Mutating a minibinder against UPF0237 protein BWY94_01933

The target is UPF0237 protein BWY94_01933 from Actinomycetota, or possibly one domain of it: MRTTVIVTALGPDSHGLLAQVATTVAEQNANVDDVSQTVSNGMFTMIMFVSFDQGETTIAELKDALEATGERIGLQIHVQHENIFKFMHRI

The starting design is a 67-residue minibinder: MSGKEKLYSIMDELKSIYDEMVKEGASADEIFDKLLEVIEENAKDDPDMEKVLKTYLIMLIIEHLDQ

Computed backbone of the complex, before any changes:
């Protein structure tokens, strides 16, 4: 069964932030379906749509890996299942 | 006031309103509507700042839904 989640990240801007997050996603056997990033006033933000097969990883494993990456590179990272999708259309 | 100071000031205001609305038992929809209004009133002339603040809004809503 294939699952889609939203990954959001926010924190001080620096080189290679998107690449680090996308690499973590790939290492967890998940796919980056879409990404939007913006920097304003030194603040990096990113919203990433990520999909995975529940036989290959879980939302809990992906969340743990992404939170560990966030701690390493200085980003606050959240991972959320479908409940957030209705709000994504309105931003 | 610098753009960085303005960004952090608005983020602090959003967090404060969020915390109060959560204590009052507001729904995710009510919180989203209120915070989006604040963002659009304070940042509509700065599209990049508005996008950063909207991402922060989504992160707050995610935190609420995870409770």
């Amino acid at each position: 069964m294939r699952t889609t989640v939203i990954v959001t990240a926010l924190g001080p801007d620096s080189h290679g932030l998107l690449a680090q997050v996308a690499t973590t996603v790939a290492e967890q056997n998940a796919n980056v379906d879409d990404v939007s990033q913006t920097v304003s006033n030194g603040m990096f933000t990113m919203i990433m749509f990520v999909s995975f097969d529940q036989g290959e990883t879980t939302i809990a494993e992906l969340k743990d890996a992404l939170e560990a990456t966030g701690e390493r590179i200085g980003l606050q990272i959240h991972v959320q299942h479908e409940n957030i999708f209705k709000f994504m259309h309105r931003i | 006031m610098s753009g960085k100071e303005k960004l952090y000031s608005i983020m602090d205001e959003l967090k404060s309103i969020y915390d109060e609305m959560v204590k009052e038992g507001a729904s995710a929809d009510e919180i989203f509507d209120k915070l989006l209004e604040v963002i659009e009133e304070n940042a509509k002339d700065d599209p990049d700042m508005e996008k950063v603040l909207k991402t922060y809004l989504i992160m707050l809503i995610i935190e609420h839904l995870d409770q």

The site spans the target's strands, including T8, L10, T38, S40, M43, T45, I47 and H78, a loop at N41, and a helical stretch bearing I84, K86, F87 and R90. Binder helix 1 lies by target M43, helix 2 meets the helical stretch, and helix 3 runs across both regions. All structures and outcomes here are computed rather than measured.

What does T55V, in binder helix 3, do to binding?

Prediction: The mutant scores above the starting design, and T55V is carried forward. Threonine rests against target T45, while valine touches both T45 and I47. Exchanging a hydroxyl for a methyl group preserves the branched shape and probably suits the nonpolar I47 side chain better.

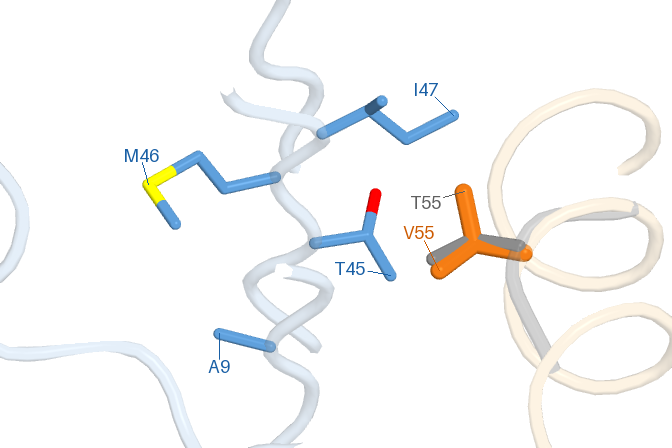
T55V is shown with the old side chain in gray, the new one in orange, and target A9, T45, M46 and I47 in blue. In every panel, a dashed line is a polar contact in that particular model; the text follows the consensus of the predictions, so the two can differ.

How does L7F, in helix 1, compare with the best design so far?

Prediction: It scores far below. Leucine lies against target M43, but the mutant yields no reliable model of the complex, so its contacts cannot be read. The rigid ring may fit poorly in a space that suits the shape of leucine.

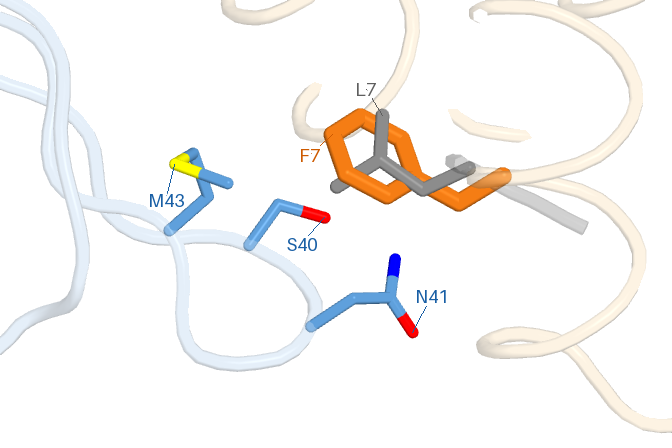
L7F is shown near target S40, N41 and M43.

What happens when G3K in helix 1 is paired with D48K in helix 3?

Prediction: The pair is predicted to weaken binding greatly. Binder position 3 only grazes target N41 before and after, and position 48 stays against target T38 despite its reversed charge. These contacts neither explain the loss nor assign it to one mutation.

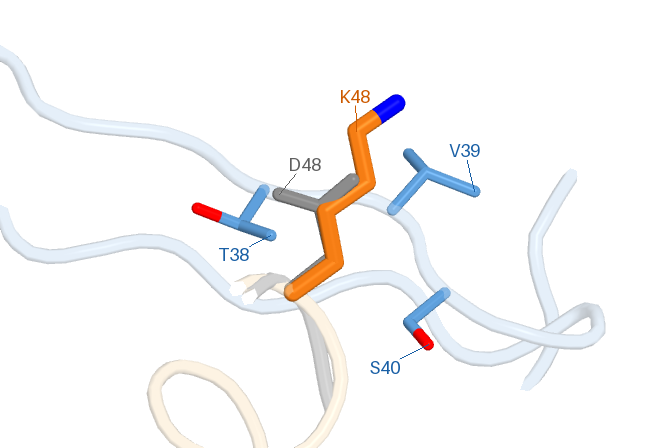
D48K is shown with target T38, V39 and S40.

What is the effect of Y56I together with E63Y, both in helix 3?

Prediction: The combination is predicted to be strongly deleterious. Isoleucine keeps the contact that binder Y56 makes with target L10. At position 63, however, glutamate's hydrogen bond to target Q76 is lost, and tyrosine finds no lasting partner. Binder A28 also loses touch with target F87. The missing hydrogen bond is a plausible cost, though the two mutations are not tested separately.

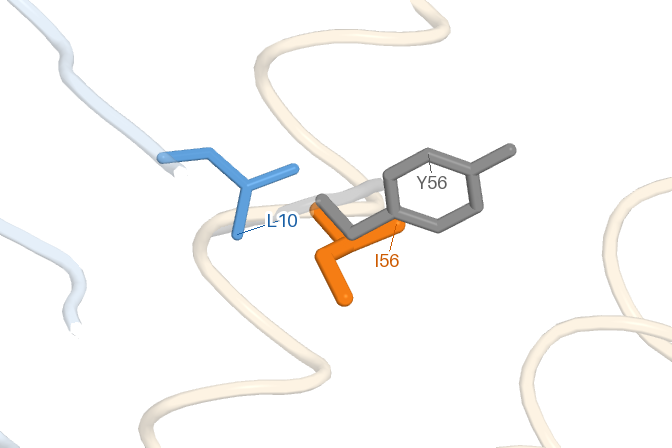
Y56I is shown beside target L10.

How does Y8W fare in helix 1?

Prediction: This mutant is inferior by the score. Tryptophan leans on target M43 just as tyrosine does, so the added bulk finds no new partner. Why it does worse is not evident from the contacts.

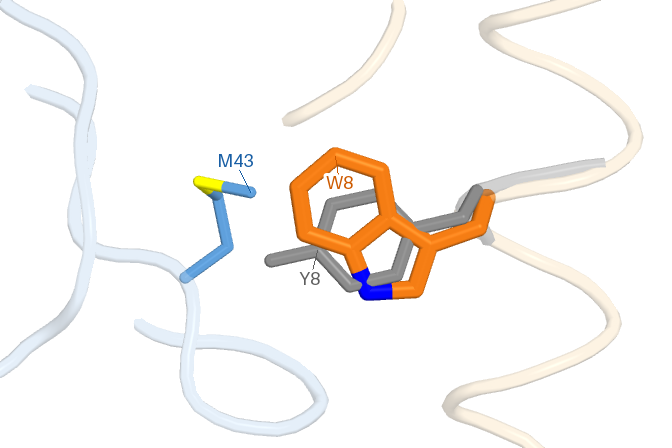
Y8W is shown beside target M43.

What does M59N, in helix 3, do to the design?

Prediction: It is predicted to be about neutral, and the best design so far keeps its methionine. That long side chain spreads over target T8, A9, L10, Q76 and H78, whereas the shorter asparagine touches H78 and forms a hydrogen bond to T8. Elsewhere, binder E63 gains contact with target H78, binder D66 forms a salt bridge with target K63, and binder I58 loses target F87. The polar gains may roughly offset the lost packing.

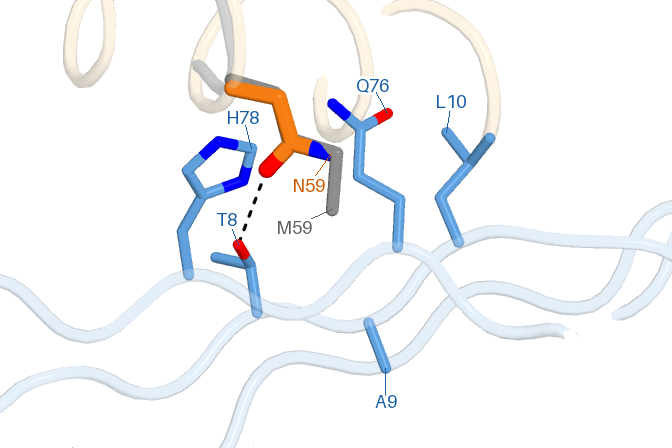
M59N is shown among target T8, A9, L10, Q76 and H78.

How does G3Q, in helix 1, affect binding?

Prediction: It is predicted to diminish binding sharply. Glutamine, like glycine, hardly reaches target N41, so the contacts offer no reason. The earlier mutant containing G3K also does badly, which suggests that the start of this helix benefits from glycine's small size or backbone freedom.

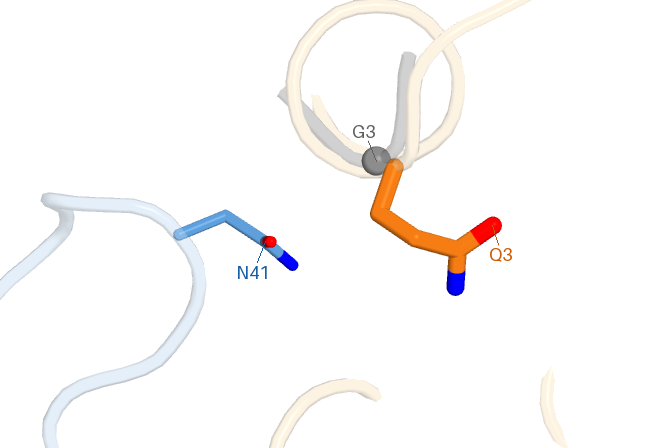
G3Q is shown near target N41.

What follows from K4I, one residue further along helix 1?

Prediction: The mutant scores below the best design so far. Lysine only brushes target N41, while isoleucine settles against it, but binder M11 loses its contact with target M43. A branched hydrocarbon cannot form hydrogen bonds with the amide of N41, and accommodating it may shift the helix away from a better partner.

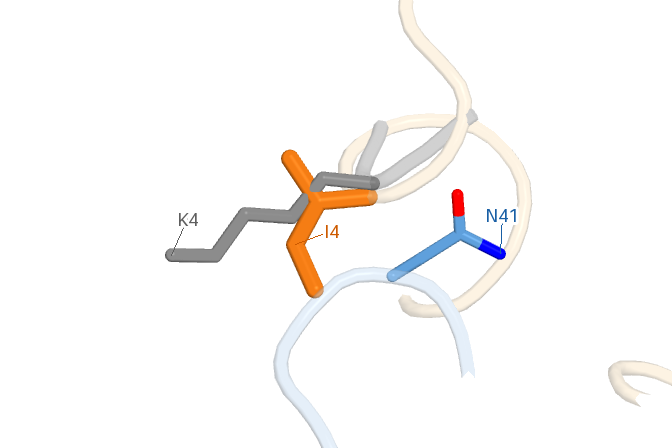
K4I is shown next to target N41.

How does the design respond to D33W in helix 2?

Prediction: The mutation is predicted to weaken binding. Aspartate forms a salt bridge with target R90, and tryptophan lies against the same arginine without pairing with its charge. Binder I58 also parts from target F87. The large ring apparently fails to make up for these losses.

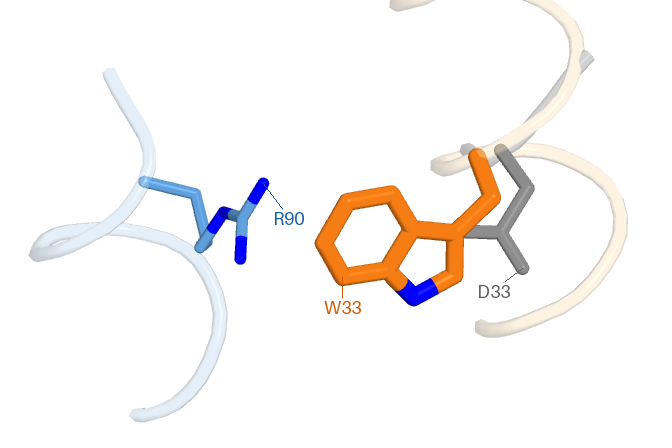
D33W is shown with target R90.

Where does K51H, in helix 3, stand against the best design so far?

Prediction: It is inferior by the score. Both side chains rest on target T38, and histidine adds a hydrogen bond to it, so the contacts do not account for the decline. A new hydrogen bond need not be a net gain, since both partners must give up bonds to water to form it.

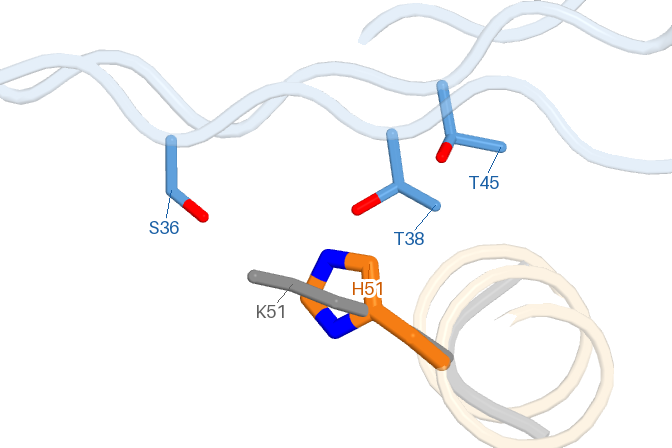
K51H is shown with target S36, T38 and T45.

What does L7I do in helix 1?

Prediction: This mutant scores far below the best design so far. Leucine contacts target M43, but isoleucine meets S40 instead. Binder M11 loses target M43 as well, and binder V52 loses target S40. Isoleucine is the same size as leucine but branches closer to the backbone. Together with L7F, this suggests that position 7 depends on shape as well as on nonpolar character.

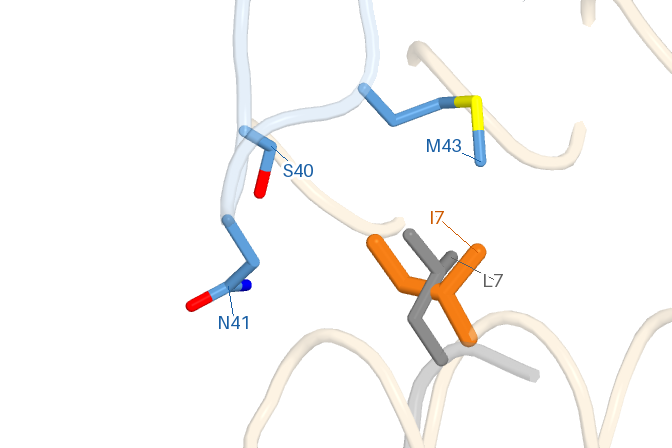
L7I is shown near target S40, N41 and M43.

What comes of combining Y8V in helix 1 with I58L in helix 3?

Prediction: The pair is predicted to be deleterious. Tyrosine at position 8 reaches target M43, while the short valine makes no consistent contact. Leucine at position 58 retains target I84, M88 and I91 but lacks isoleucine's contact with F87. Each mutation removes some nonpolar packing, and either could be responsible.

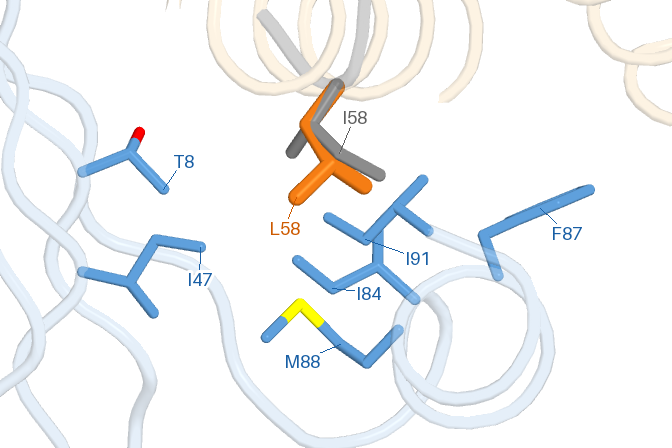
I58L is shown among target T8, I47, I84, F87, M88 and I91.

How do D48K and D66N, at opposite ends of helix 3, perform together?

Prediction: The mutant is superior by the score, and both mutations join T55V in the best design so far. Position 48 still rests on target T38, and asparagine at position 66 keeps the hydrogen bond that aspartate makes to target Q80. The new contacts come from binder E63, which now lies against target H78 and forms a hydrogen bond to it. Removing two negative charges may help the helix settle on the strands, but neither mutation can be credited alone.

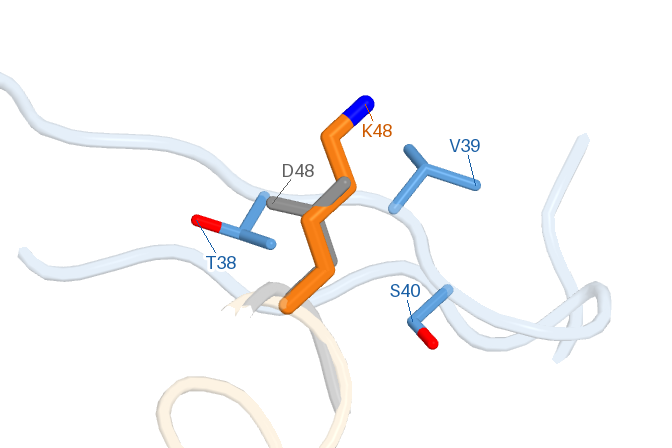
D48K is shown beside target T38, V39 and S40.

What happens when V52N and V55I are made on neighbouring turns of helix 3?

Prediction: Together they are predicted to diminish binding greatly. Binder V52 nestles among target S40, M43 and T45. Asparagine keeps T45 but exchanges the other packing for a hydrogen bond to the backbone of M43. Isoleucine at position 55 touches target T45 and I47 as valine does, and binder K48 gains contact with target S40. Burying a polar amide may be costly, or the larger isoleucine may crowd the strands.

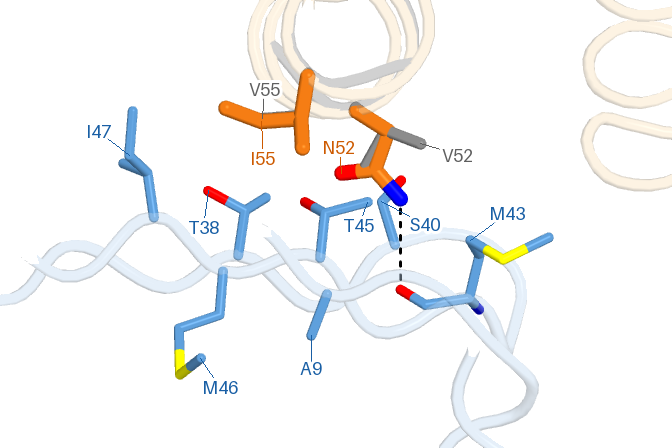
V52N and V55I are shown with target A9, T38, S40, M43, T45, M46 and I47.

How does G3Q fare now that the design carries D48K and D66N?

Prediction: It scores below the best design so far, though the drop is less severe than before. Either residue makes only marginal contact with target N41. The repeated loss supports a preference for glycine that the interface contacts do not reveal.

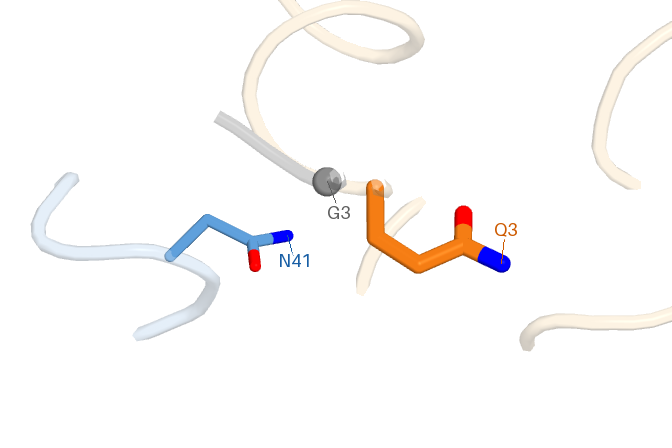
G3Q is shown beside target N41.

What is the effect of M49Y with Y56L in helix 3?

Prediction: The mutant is far inferior by the score. Position 49 merely skims target S40 and N41 with either side chain. At position 56, tyrosine's contact with target L10 dwindles to a faint touch with leucine. Both mutants that replace Y56 do very poorly, hinting that the ring's reach matters, but each carries a second mutation.

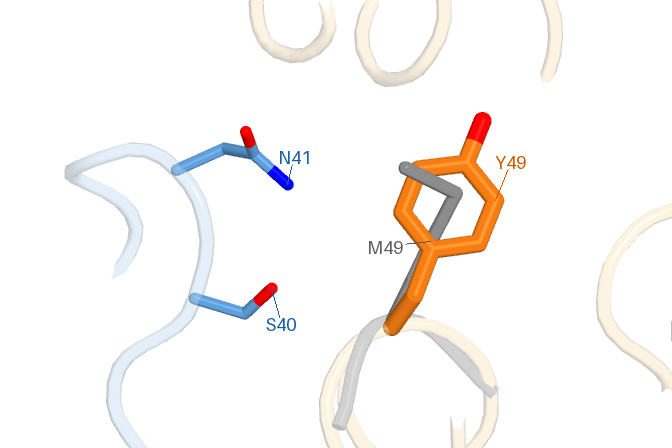
M49Y is shown near target S40 and N41.

What results from F32L in helix 2 combined with M49V in helix 3?

Prediction: The combination is predicted to weaken binding. Leucine keeps phenylalanine's partners, target F87, R90 and I91, and position 49 remains on the fringe of target S40 and N41. Nearby, binder D29 moves its salt bridge from target K86 to R90 and loses F87. Binder L65 gains target F87, while binder V52 loses target S40. These shifts suggest a less favorable seating of the helices, which either mutation could cause.

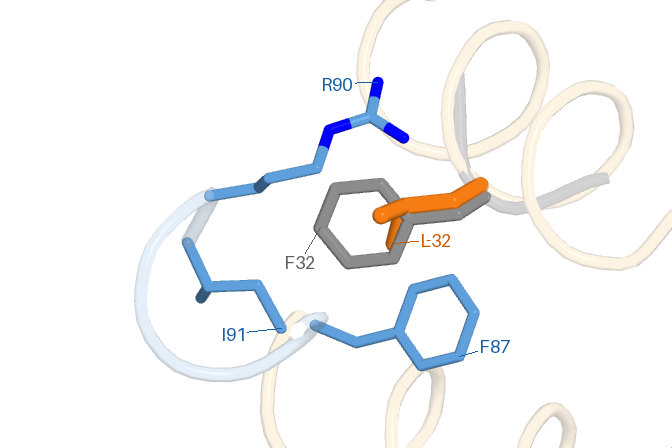
F32L is shown with target F87, R90 and I91.

What does M59N do in the design that carries T55V, D48K and D66N?

Prediction: Here it is predicted to strengthen binding, and it is carried forward. As before, methionine's broad contact with target T8, A9, L10, Q76 and H78 gives way to a hydrogen bond to T8 and packing against H78. A small amide plausibly suits these two polar partners. Since the same mutation is about neutral without D48K and D66N, its value appears to depend on the rest of helix 3, although its own contacts do not show how.

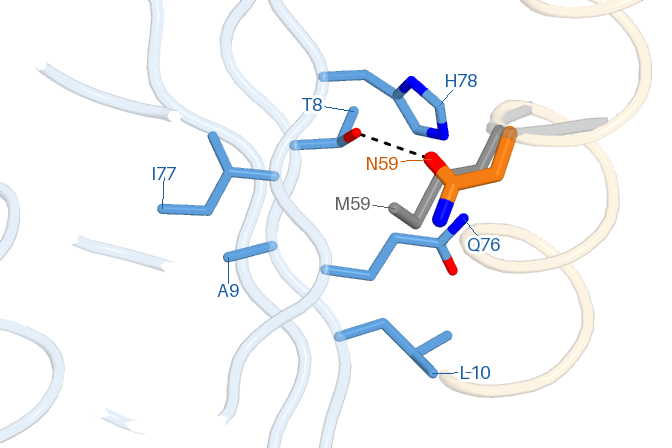
M59N is shown among target T8, A9, L10, Q76, I77 and H78.

The best design overall carries D48K, T55V, M59N and D66N, has a confidently modelled interface, and scores far above the starting design: MSGKEKLYSIMDELKSIYDEMVKEGASADEIFDKLLEVIEENAKDDPKMEKVLKVYLINLIIEHLNQ

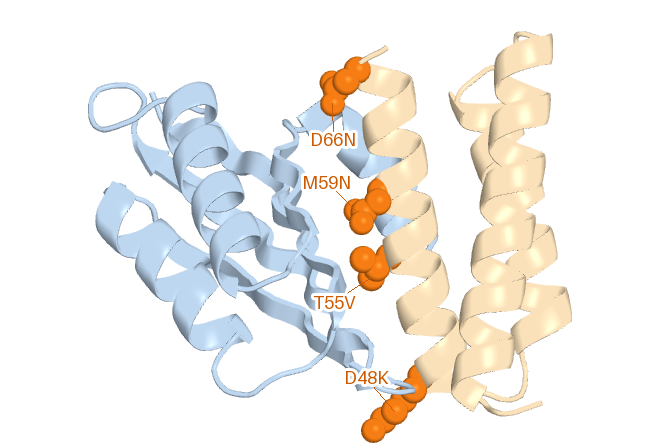
The final complex is shown with the target in pale blue, the binder in pale orange, and the side chains that differ from the start as orange spheres.

Against this target, the predictions favor a binder whose helix 3 lays nonpolar side chains across the site. Binder V52 and V55 cover the strands around target M43, T45 and I47, with valine preferred to threonine at position 55, and binder Y56 reaches target L10. Binder I58, I61 and I62, with F32 from helix 2, together cover target I84, F87, M88 and I91. In helix 1, binder L7, Y8 and M11 gather around target M43, and leucine at position 7 and tyrosine at position 8 do better than the alternatives tried.

Around this core, the predictions favor matched polar partners. Acidic binder D29 and D33 pair with target K86 and R90, while binder N59, E63 and N66 form hydrogen bonds to target T8, Q76 and Q80, respectively. Asparagine at position 59 is favored in the company of K48 and N66. The predictions argue against replacing G3, reshaping L7, and introducing isoleucine at position 4, histidine at 51 or tryptophan at 8 or 33. With less certainty, because the evidence comes from paired mutations, they also disfavor a polar residue at position 52, smaller side chains in place of Y8, F32 and Y56, and the loss of E63.